The target was a bacterial peptidoglycan-binding protein: MDWRVAKALLTLKDQVNARAPRRSKASDGTIGDAAHASRSSDHNPWISDGRQGVVTAMDITHDPNGGCDANALAEAIRASKDKRVKYIIWNRRIASSAPKDGQPAWAWRPYSGRNPHNHHVHISVGTEKADYDSTAPWAI

The starting design was a 94-residue minibinder: DEEDEKDSLLSPALWAKLLNKFLKKFFSLVKKLEKKGFKMTNKRINKLMKVFRKIFEKHILSAPQKEGEKAIEIVLSEMEAIANDPEKVKKILQ

In silico complex, binder last:
């Protein structure tokens, strides 16, 4: 089976890697990595583009000593209100690009999932090709 | 629409194996539907995936490790039954 990561997320990863070339990638993740195995999530290729699956989520390791502070990264993406974003999970909090649970769009809300996301930030992008495959720069 | 992370009871290796079986079957059925005359645009393929993902999750997320191989066979069978029913396919692809 053929699958790929959404181009928007690859663009984000390339920008982070360029800024922090020596960052740890120990908690990075897309499909099939140990951190996300055995779960149904946006890390699985549930979106199709032709006959190819598309993974619409990515984890980026929190490594402030290596130049990638995931708290700062999560906040930069949230504050940008980038229309490609579906939601961001970081350190027991989740922010969505749409209003949710009585909170406005982009407001941090408590996240009670089993993985608190304190070793990486999770970014999910929208399920329309114009969103998940846009290679526009991220304001990070 | 927030997407929950939904845990399973399976090892990473078994999860990957079952997901690969699912995806292989899914695109095989898309090909069969095209051969039957359905025009399978990306929009329609994704409508079909939305239905079949729910079937996968229904049977796989609650399956114990030793029942995973049985559970995927049920999933593949339900997918085939839907793909072989033109009225159900038409409703999904609308």
């Amino acid at each position: 089976m053929d699958w790929r990561v959404a181009k928007a997320l690859l663009t984000l990863k390339d920008q982070v890697n360029a800024r922090a070339p020596r960052r740890s990638k120990a908690s990075d993740g897309t499909i099939g990595d140990a951190a996300h195995a055995s779960r149904s999530s946006d890390h699985n290729p549930w979106i199709s583009d032709g006959r190819q699956g598309v993974v619409t989520a990515m984890d980026i390791t929190h490594d402030p000593n290596g130049g990638c502070d995931a708290n700062a990264l999560a906040e930069a993406i949230r504050a940008s209100k980038d229309k490609r974003v579906k939601y961001i999970i970081w350190n027991r909090r989740i922010a969505s690009s749409a209003p949710k649970d009585g909170q406005p769009a982009w407001a941090w809300r408590p996240y009670s999932g089993r993985n608190p996301h304190n070793h990486h930030v999770h970014i999910s992008v929208g399920t329309e090709k114009a969103d998940y495959d846009s290679t526009a720069p991220w304001a990070i | 629409d927030e997407e929950d992370e939904k845990d399973s009871l399976l090892s990473p290796a078994l999860w990957a194996k079952l997901l690969n079986k699912f995806l292989k079957k899914f695109f095989s059925l898309v090909k069969k539907l095209e051969k039957k005359g359905f025009k399978m645009t990306n929009k329609r393929i994704n409508k079909l995936m939305k239905v079949f993902r729910k079937i996968f999750e229904k049977h796989i997320l609650s399956a114990p490790q030793k029942e995973g191989e049985k559970a995927i066979e049920i999933v593949l069978s339900e997918m085939e039954a839907i793909a072989n029913d033109p009225e159900k396919v038409k409703k999904i692809l609308q």

The site centred on a target loop running from His36 to Trp46 and the strand region after it, around Ser48 and Arg51. The binder's first two helices gathered around the target's Trp46, while its acidic N-terminal loop reached toward the target's basic Arg39, Lys86, Arg109 and Arg114. All structures here were computed, so every effect on binding is a prediction rather than a measurement.

## Variant 1: K6Q+D7E

With K6Q+D7E in the N-terminal loop, predicted binding was essentially unchanged. Binder position 6 still hydrogen-bonded to target Ser40, backbone to backbone. Glu7, longer than aspartate but equally charged, preserved the binder's salt bridges to target Arg39 and Arg114. The start remained the working design.

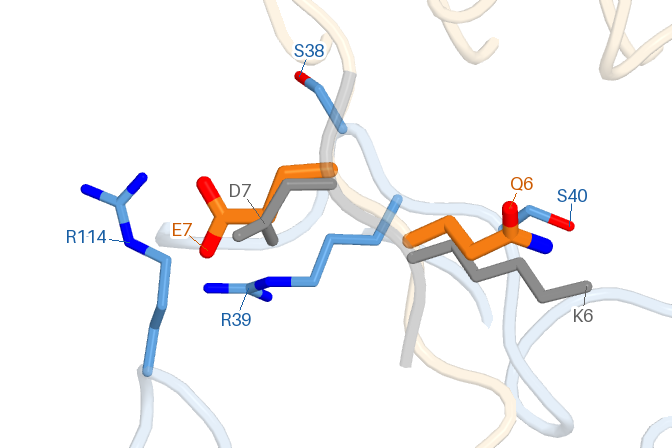
K6Q+D7E is shown with old side chains in gray, new ones in orange, and target Ser38, Arg39, Ser40 and Arg114 in blue. These views use one predicted model apiece and draw its polar contacts as dashes; the discussion ignores those that don't recur across predictions.

## Variant 2: E57Q

The modelled interaction got weaker with E57Q, in helix 2. Glutamine, like glutamate, rested against target Ser40 and hydrogen-bonded to it. The missing negative charge may have mattered, but the contacts did not explain the decline.

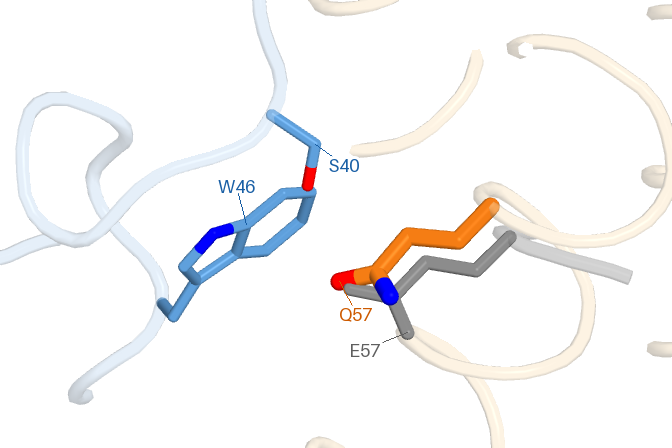
E57Q is shown beside target Ser40 and Trp46.

## Variant 3: W15Y

W15Y, in helix 1, was about level by the score and was set aside. Tryptophan had lain along target Ser38, Arg39 and Ser40. Tyrosine, an aromatic ring bearing a hydroxyl, added hydrogen bonds to target Asn44 and the backbone of Arg39 and Ser40. These perhaps only compensated for giving up the larger ring.

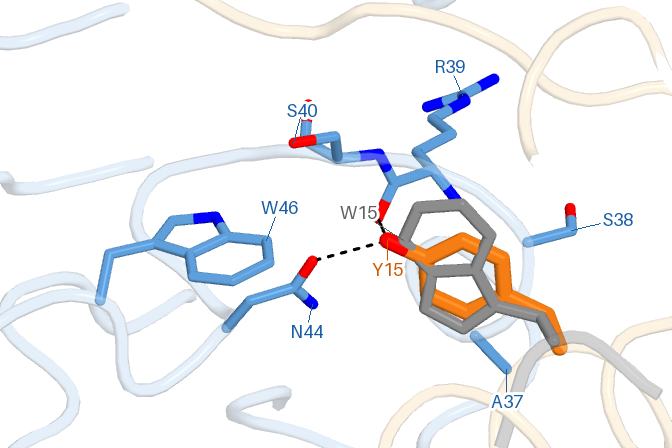
W15Y appears with target Ala37 to Ser40, Asn44 and Trp46.

## Variant 4: R53F

Predicted binding was reduced by R53F, in helix 2. Phenylalanine kept arginine's contact with target Trp46 and also reached Asn44. However, binder Trp15 lost its packing against target Arg39 and Ser40, and binder Ser8 lost a hydrogen bond to target Ser38, suggesting that the rigid ring unsettled the surrounding interface.

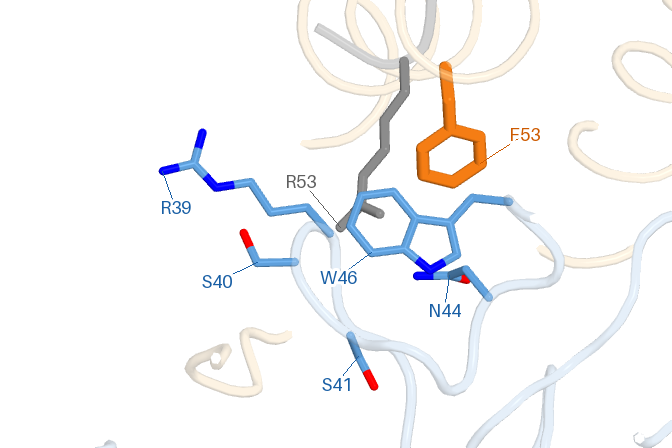
R53F is drawn with target Arg39, Ser40, Ser41, Asn44 and Trp46.

## Variant 5: K6T+L19K

With K6T+L19K, the modelled interface deteriorated sharply. Binder Thr6 retained the backbone bond to target Ser40. In helix 1, Lys19 touched target Ile31 and hydrogen-bonded to Asn44, but lacked leucine's contact with Trp46. Placing a charge in a hydrophobic cluster was the likelier problem, though neither replacement was tested alone.

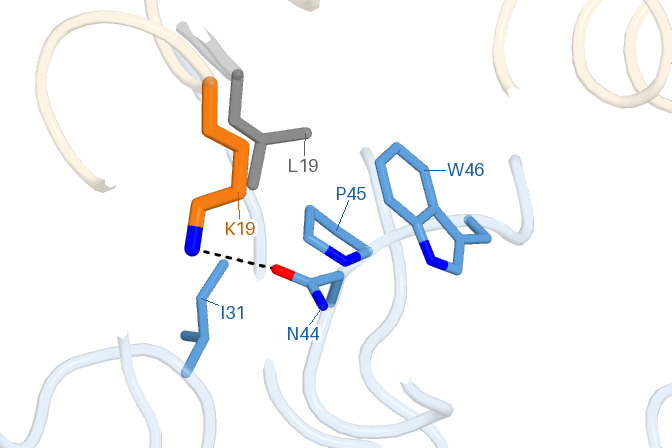
L19K is shown among target Ile31, Asn44, Pro45 and Trp46.

## Variant 6: W15Y+N46S

W15Y+N46S was inferior to the working design by the score. Binder Tyr15 formed the same hydrogen bonds as in variant 3. In helix 2, the shorter Ser46 lost asparagine's bond to the backbone of target Ser48, and binder Asn42 lost its bond to target Asp49. Since W15Y alone had been neutral, N46S probably caused the decline.

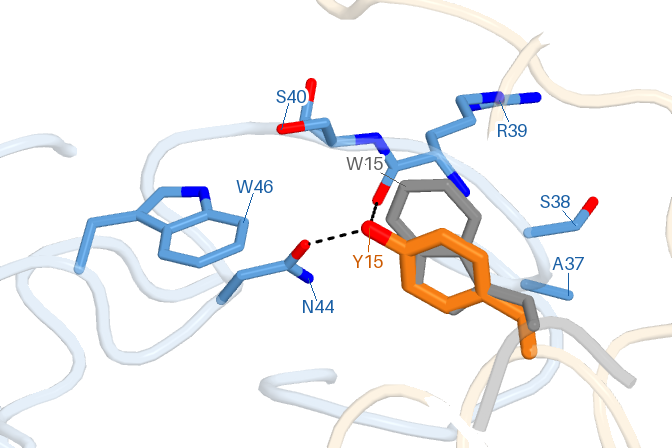
W15Y is pictured against target Ala37 to Ser40, Asn44 and Trp46.

## Variant 7: K6Q

On its own, K6Q left predicted binding about the same, and the starting design stayed in place. The bond to target Ser40 used only backbone atoms, which plausibly explained why lysine and glutamine served equally well.

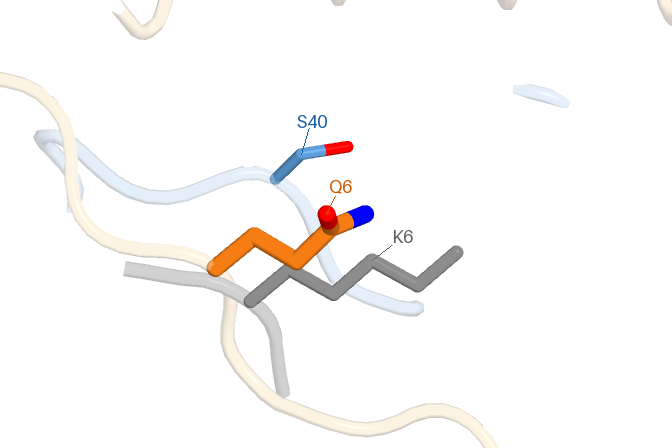
K6Q appears next to target Ser40.

## Variant 8: D4G

The modelled interface improved with D4G, which entered the working design. Binder Asp4 had only grazed target Ser40 and Ser41, whereas Gly4 made a backbone hydrogen bond to target Tyr87. Nearby, binder Glu3 gained contacts with target Ile94 and Ser96, while binder Glu2 lost its salt bridge to target Arg109. Glycine allows unusual backbone angles and may have let the loop settle more comfortably.

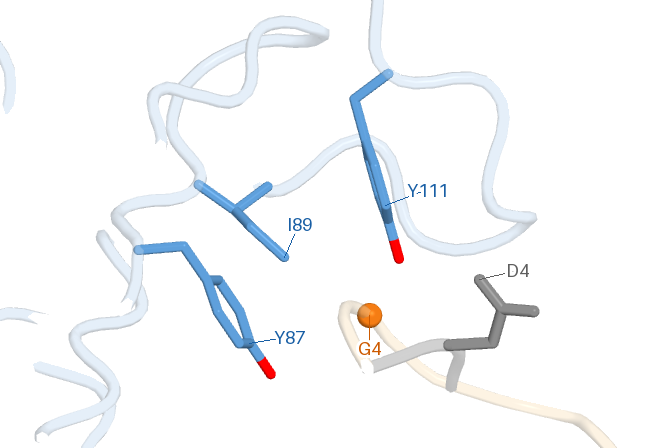
D4G is shown with target Tyr87, Ile89 and Tyr111.

## Variant 9: P12V

The P12V variant was predicted to bind more weakly. Both residues touched target Ala37, but with valine, binder Glu2 and Gly4 lost their backbone bonds to target Lys86 and Tyr87. A rigid proline at the start of helix 1 may have helped orient the preceding loop.

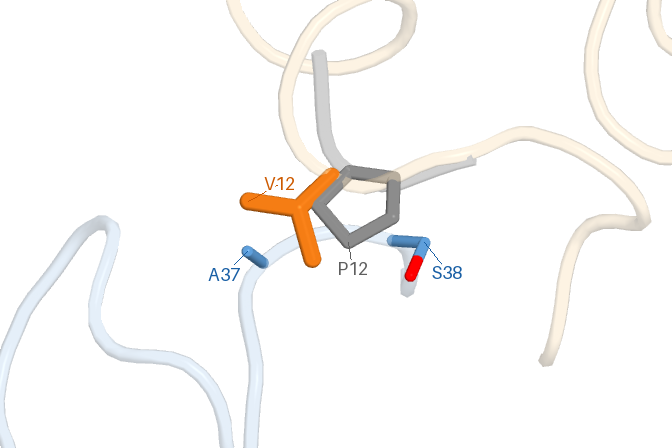
P12V is drawn beside target Ala37 and Ser38.

## Variant 10: M49W+E57L

M49W+E57L, both in helix 2, made the modelled interaction much weaker. Binder Trp49 extended methionine's contact with target Trp46 to Pro45 and Ile47, while binder Leu57 abandoned target Ser40 for Trp46. Binder Phe22 lost its own contact with that ring, and salt bridges to target Arg39 and Arg51 disappeared. Crowding was one possible cause, but the two effects could not be separated.

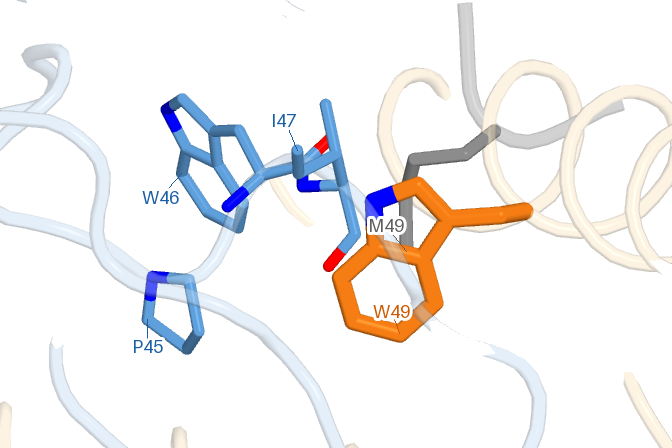
M49W appears with target Pro45, Trp46 and Ile47.

## Variant 11: L23G

Predicted binding held steady with L23G, in helix 1, which was not carried forward. Leucine's contact with target Pro45 vanished, while binder Asn20 gained a hydrogen bond to the backbone of target Met1. Either the leucine contributed little or the new bond offset its removal.

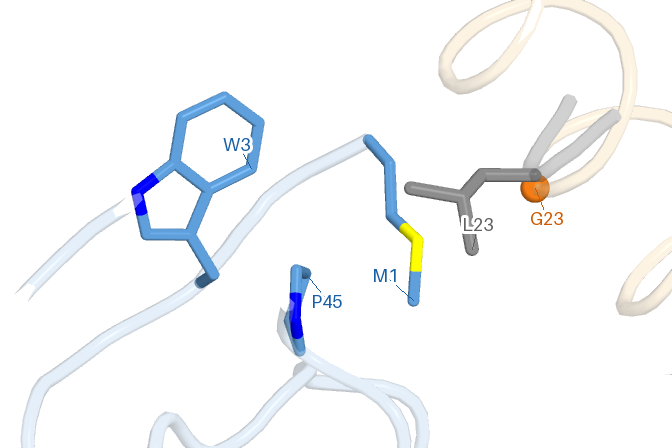
L23G is shown near target Met1, Trp3 and Pro45.

## Variant 12: L19M+K31S

L19M+K31S, both in helix 1, was superior by the score and became the working design. Methionine, hydrophobic like leucine but more flexible, kept the contacts with target Asn44 and Trp46. Binder Lys31 had lacked a consistent partner, and Ser31 only brushed target Arg51. These contacts revealed neither why the pair helped nor which replacement mattered.

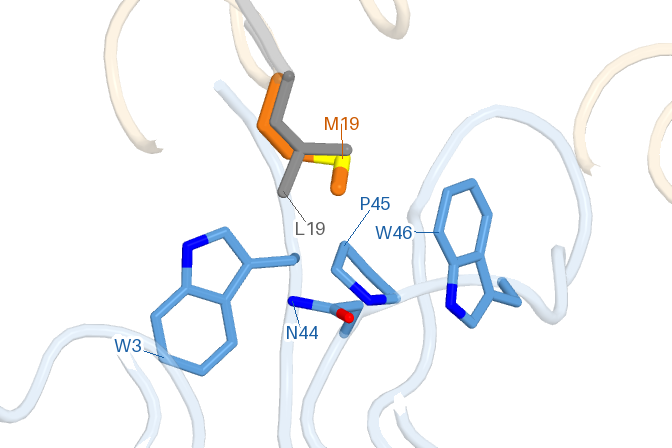
L19M is pictured with target Trp3, Asn44, Pro45 and Trp46.

## Variant 13: L10K

L10K, in the loop before helix 1, reduced predicted binding. Its backbone bond to target Ser38 survived, but binder Glu2 and Glu3 exchanged partners, with Glu3 leaving target Ile94 and Ser96. A positive charge may have disturbed this acidic loop, although the local contact offered no explanation.

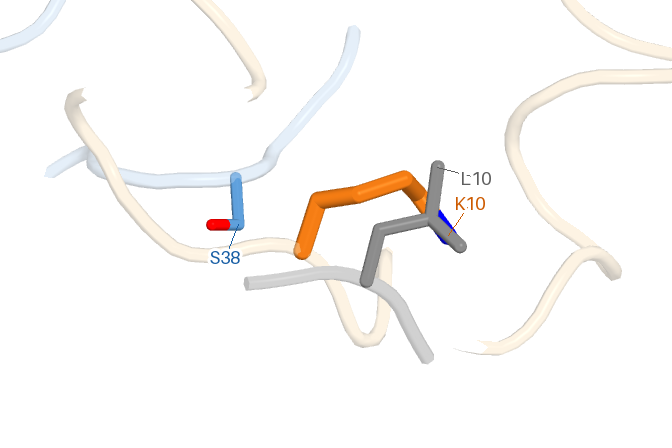
L10K appears beside target Ser38.

## Variant 14: V30Q+R53M

The modelled interface deteriorated greatly with V30Q+R53M. In helix 1, Val30 had leaned on target Arg51, which glutamine scarcely reached. Binder Met53 still contacted target Trp46, as phenylalanine had in variant 4. Both results hinted that arginine supplied more than packing, though V30Q could also have been responsible here.

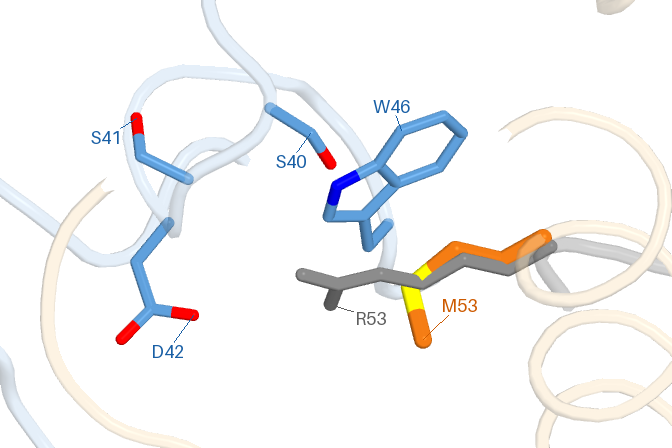
R53M is drawn with target Ser40, Ser41, Asp42 and Trp46.

## Variant 15: W15Y+I45Q

The W15Y+I45Q variant was predicted to bind more tightly, and both replacements joined the working design. Binder Tyr15 hydrogen-bonded to target Asn44 and the Arg39 backbone. In helix 2, Ile45 had hardly engaged the target, whereas glutamine's amide suited this polar patch, bonding to target Ser48 and the Gly50 backbone. The earlier neutrality of W15Y pointed toward I45Q, but the background had changed and I45Q was never tested alone.

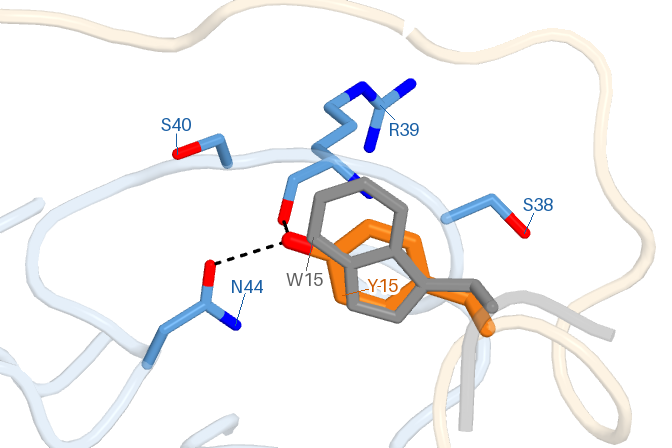
W15Y is shown against target Ser38, Arg39, Ser40 and Asn44.

## Variant 16: L10M

L10M made no appreciable difference to predicted binding, so leucine stayed. The backbone bond to target Ser38 faded to a marginal contact. Lysine had kept that bond yet fared worse, suggesting that an uncharged, hydrophobic side chain mattered more here than the bond did.

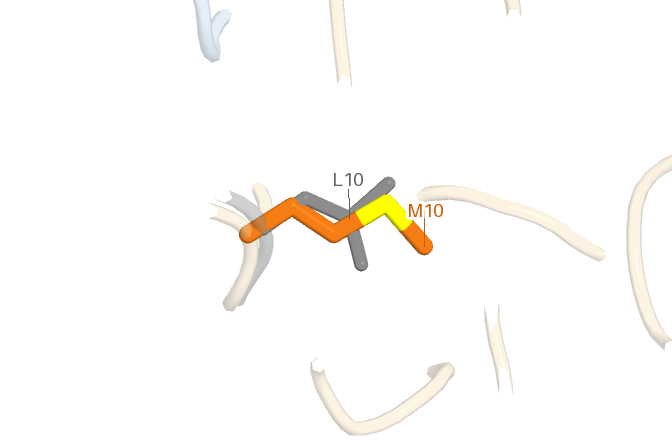
L10M is shown with no target residue close enough to draw.

## Variant 17: L10K+N42Y

L10K+N42Y was far inferior by the score. Binder Lys10 lost the backbone bond to target Ser38. In helix 2, Asn42 had hydrogen-bonded to target Asp49 and Gly50, but the bulkier tyrosine instead met Thr127 and Tyr132, and binder Gln45 also lost its bond to target Gly50. L10K had already been unfavorable alone, and disrupting this polar network probably added to the cost.

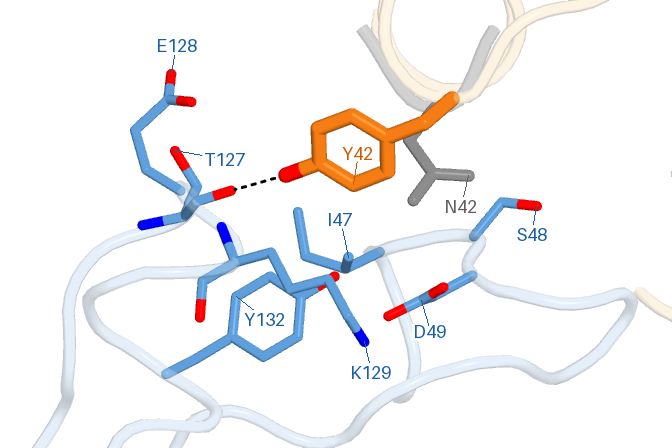
N42Y appears with target Ile47 to Asp49, Thr127 to Lys129, and Tyr132.

## Variant 18: E5N

With E5N, in the N-terminal loop, the modelled interaction weakened. Glutamate had formed a salt bridge with target Arg39 and a hydrogen bond with His36. The shorter, neutral asparagine made neither and merely skimmed target Tyr111. The binder's first three residues also lost contacts, so Glu5 may have anchored the loop.

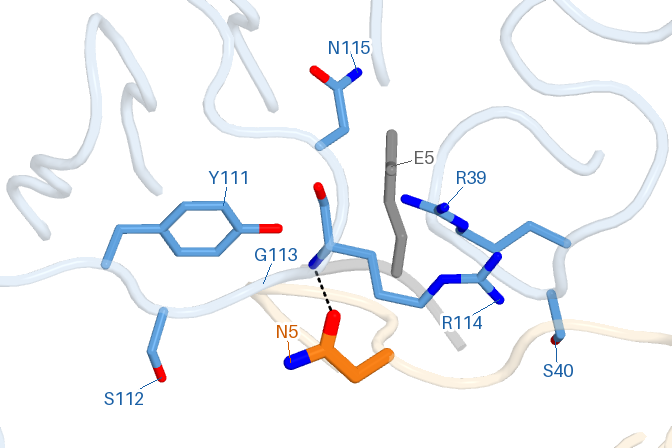
E5N is drawn with target Arg39, Ser40 and Tyr111 to Asn115.

## Variant 19: S8L+Q45Y

Predicted binding was greatly reduced by S8L+Q45Y. Binder Leu8 lay against target Ser38 and Arg39 without serine's hydrogen bonds to the Ser38 backbone. Likewise, binder Tyr45 touched target Ser48 and Gly50 without glutamine's bonds. Bulk seemed a poor substitute for polar pairing, though each replacement's share was unknown.

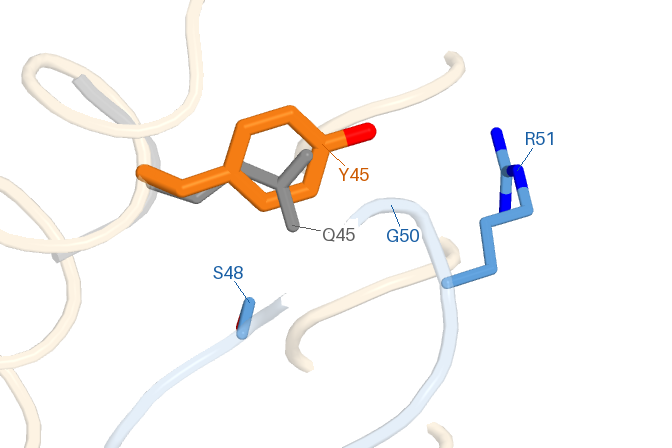
Q45Y is pictured beside target Ser48, Gly50 and Arg51.

## The final design and the target's preferences

The best design was variant 15, which carried D4G+W15Y+L19M+K31S+I45Q and was far superior to the start by the score: DEEGEKDSLLSPALYAKLMNKFLKKFFSLVSKLEKKGFKMTNKRQNKLMKVFRKIFEKHILSAPQKEGEKAIEIVLSEMEAIANDPEKVKKILQ

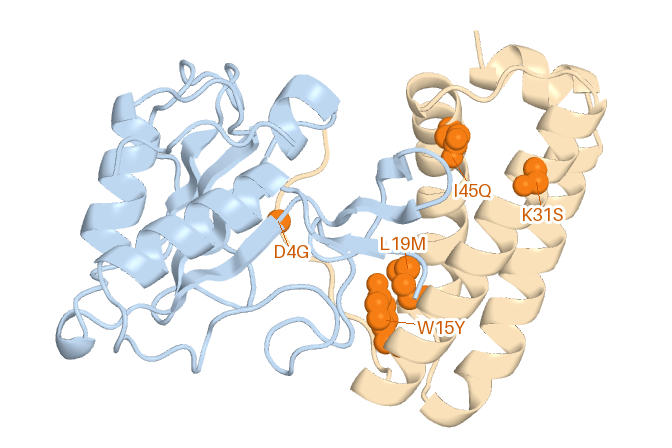
The final complex is shown with the target in pale blue, the binder in pale orange, and side chains that differ from the start as orange spheres.

In the binder's N-terminal loop, the predictions favored acidic side chains at positions 5 and 7, facing target Arg39 and Arg114, with glycine at 4 and proline at 12 opening the first helix. Serine at binder position 8 appeared well matched to the target's Ser38 backbone, while position 10 accepted leucine or methionine.

Around target Trp46, the favored binder placed hydrophobic Met19, Phe22, Met49 and Phe56, together with Arg53. Beside this cluster, it had an aromatic residue at 15 and a glutamate at 57 bonded to target Ser40. Along target Ser48 to Gly50, the models favored hydrogen-bonding amides at binder positions 42, 45 and 46. In the final model, binder Phe27, Val30, Ser31 and Glu34 surrounded target Arg51, with Ser31 hydrogen-bonded to it.

The predictions argued against removing the binder's charges at 5, 53 or 57, or introducing lysine at 10. Less certainly, because the evidence came from paired replacements, they also disfavored a charge at 19, extra bulk at 49, and large side chains that sacrificed hydrogen bonds at 8, 42 or 45.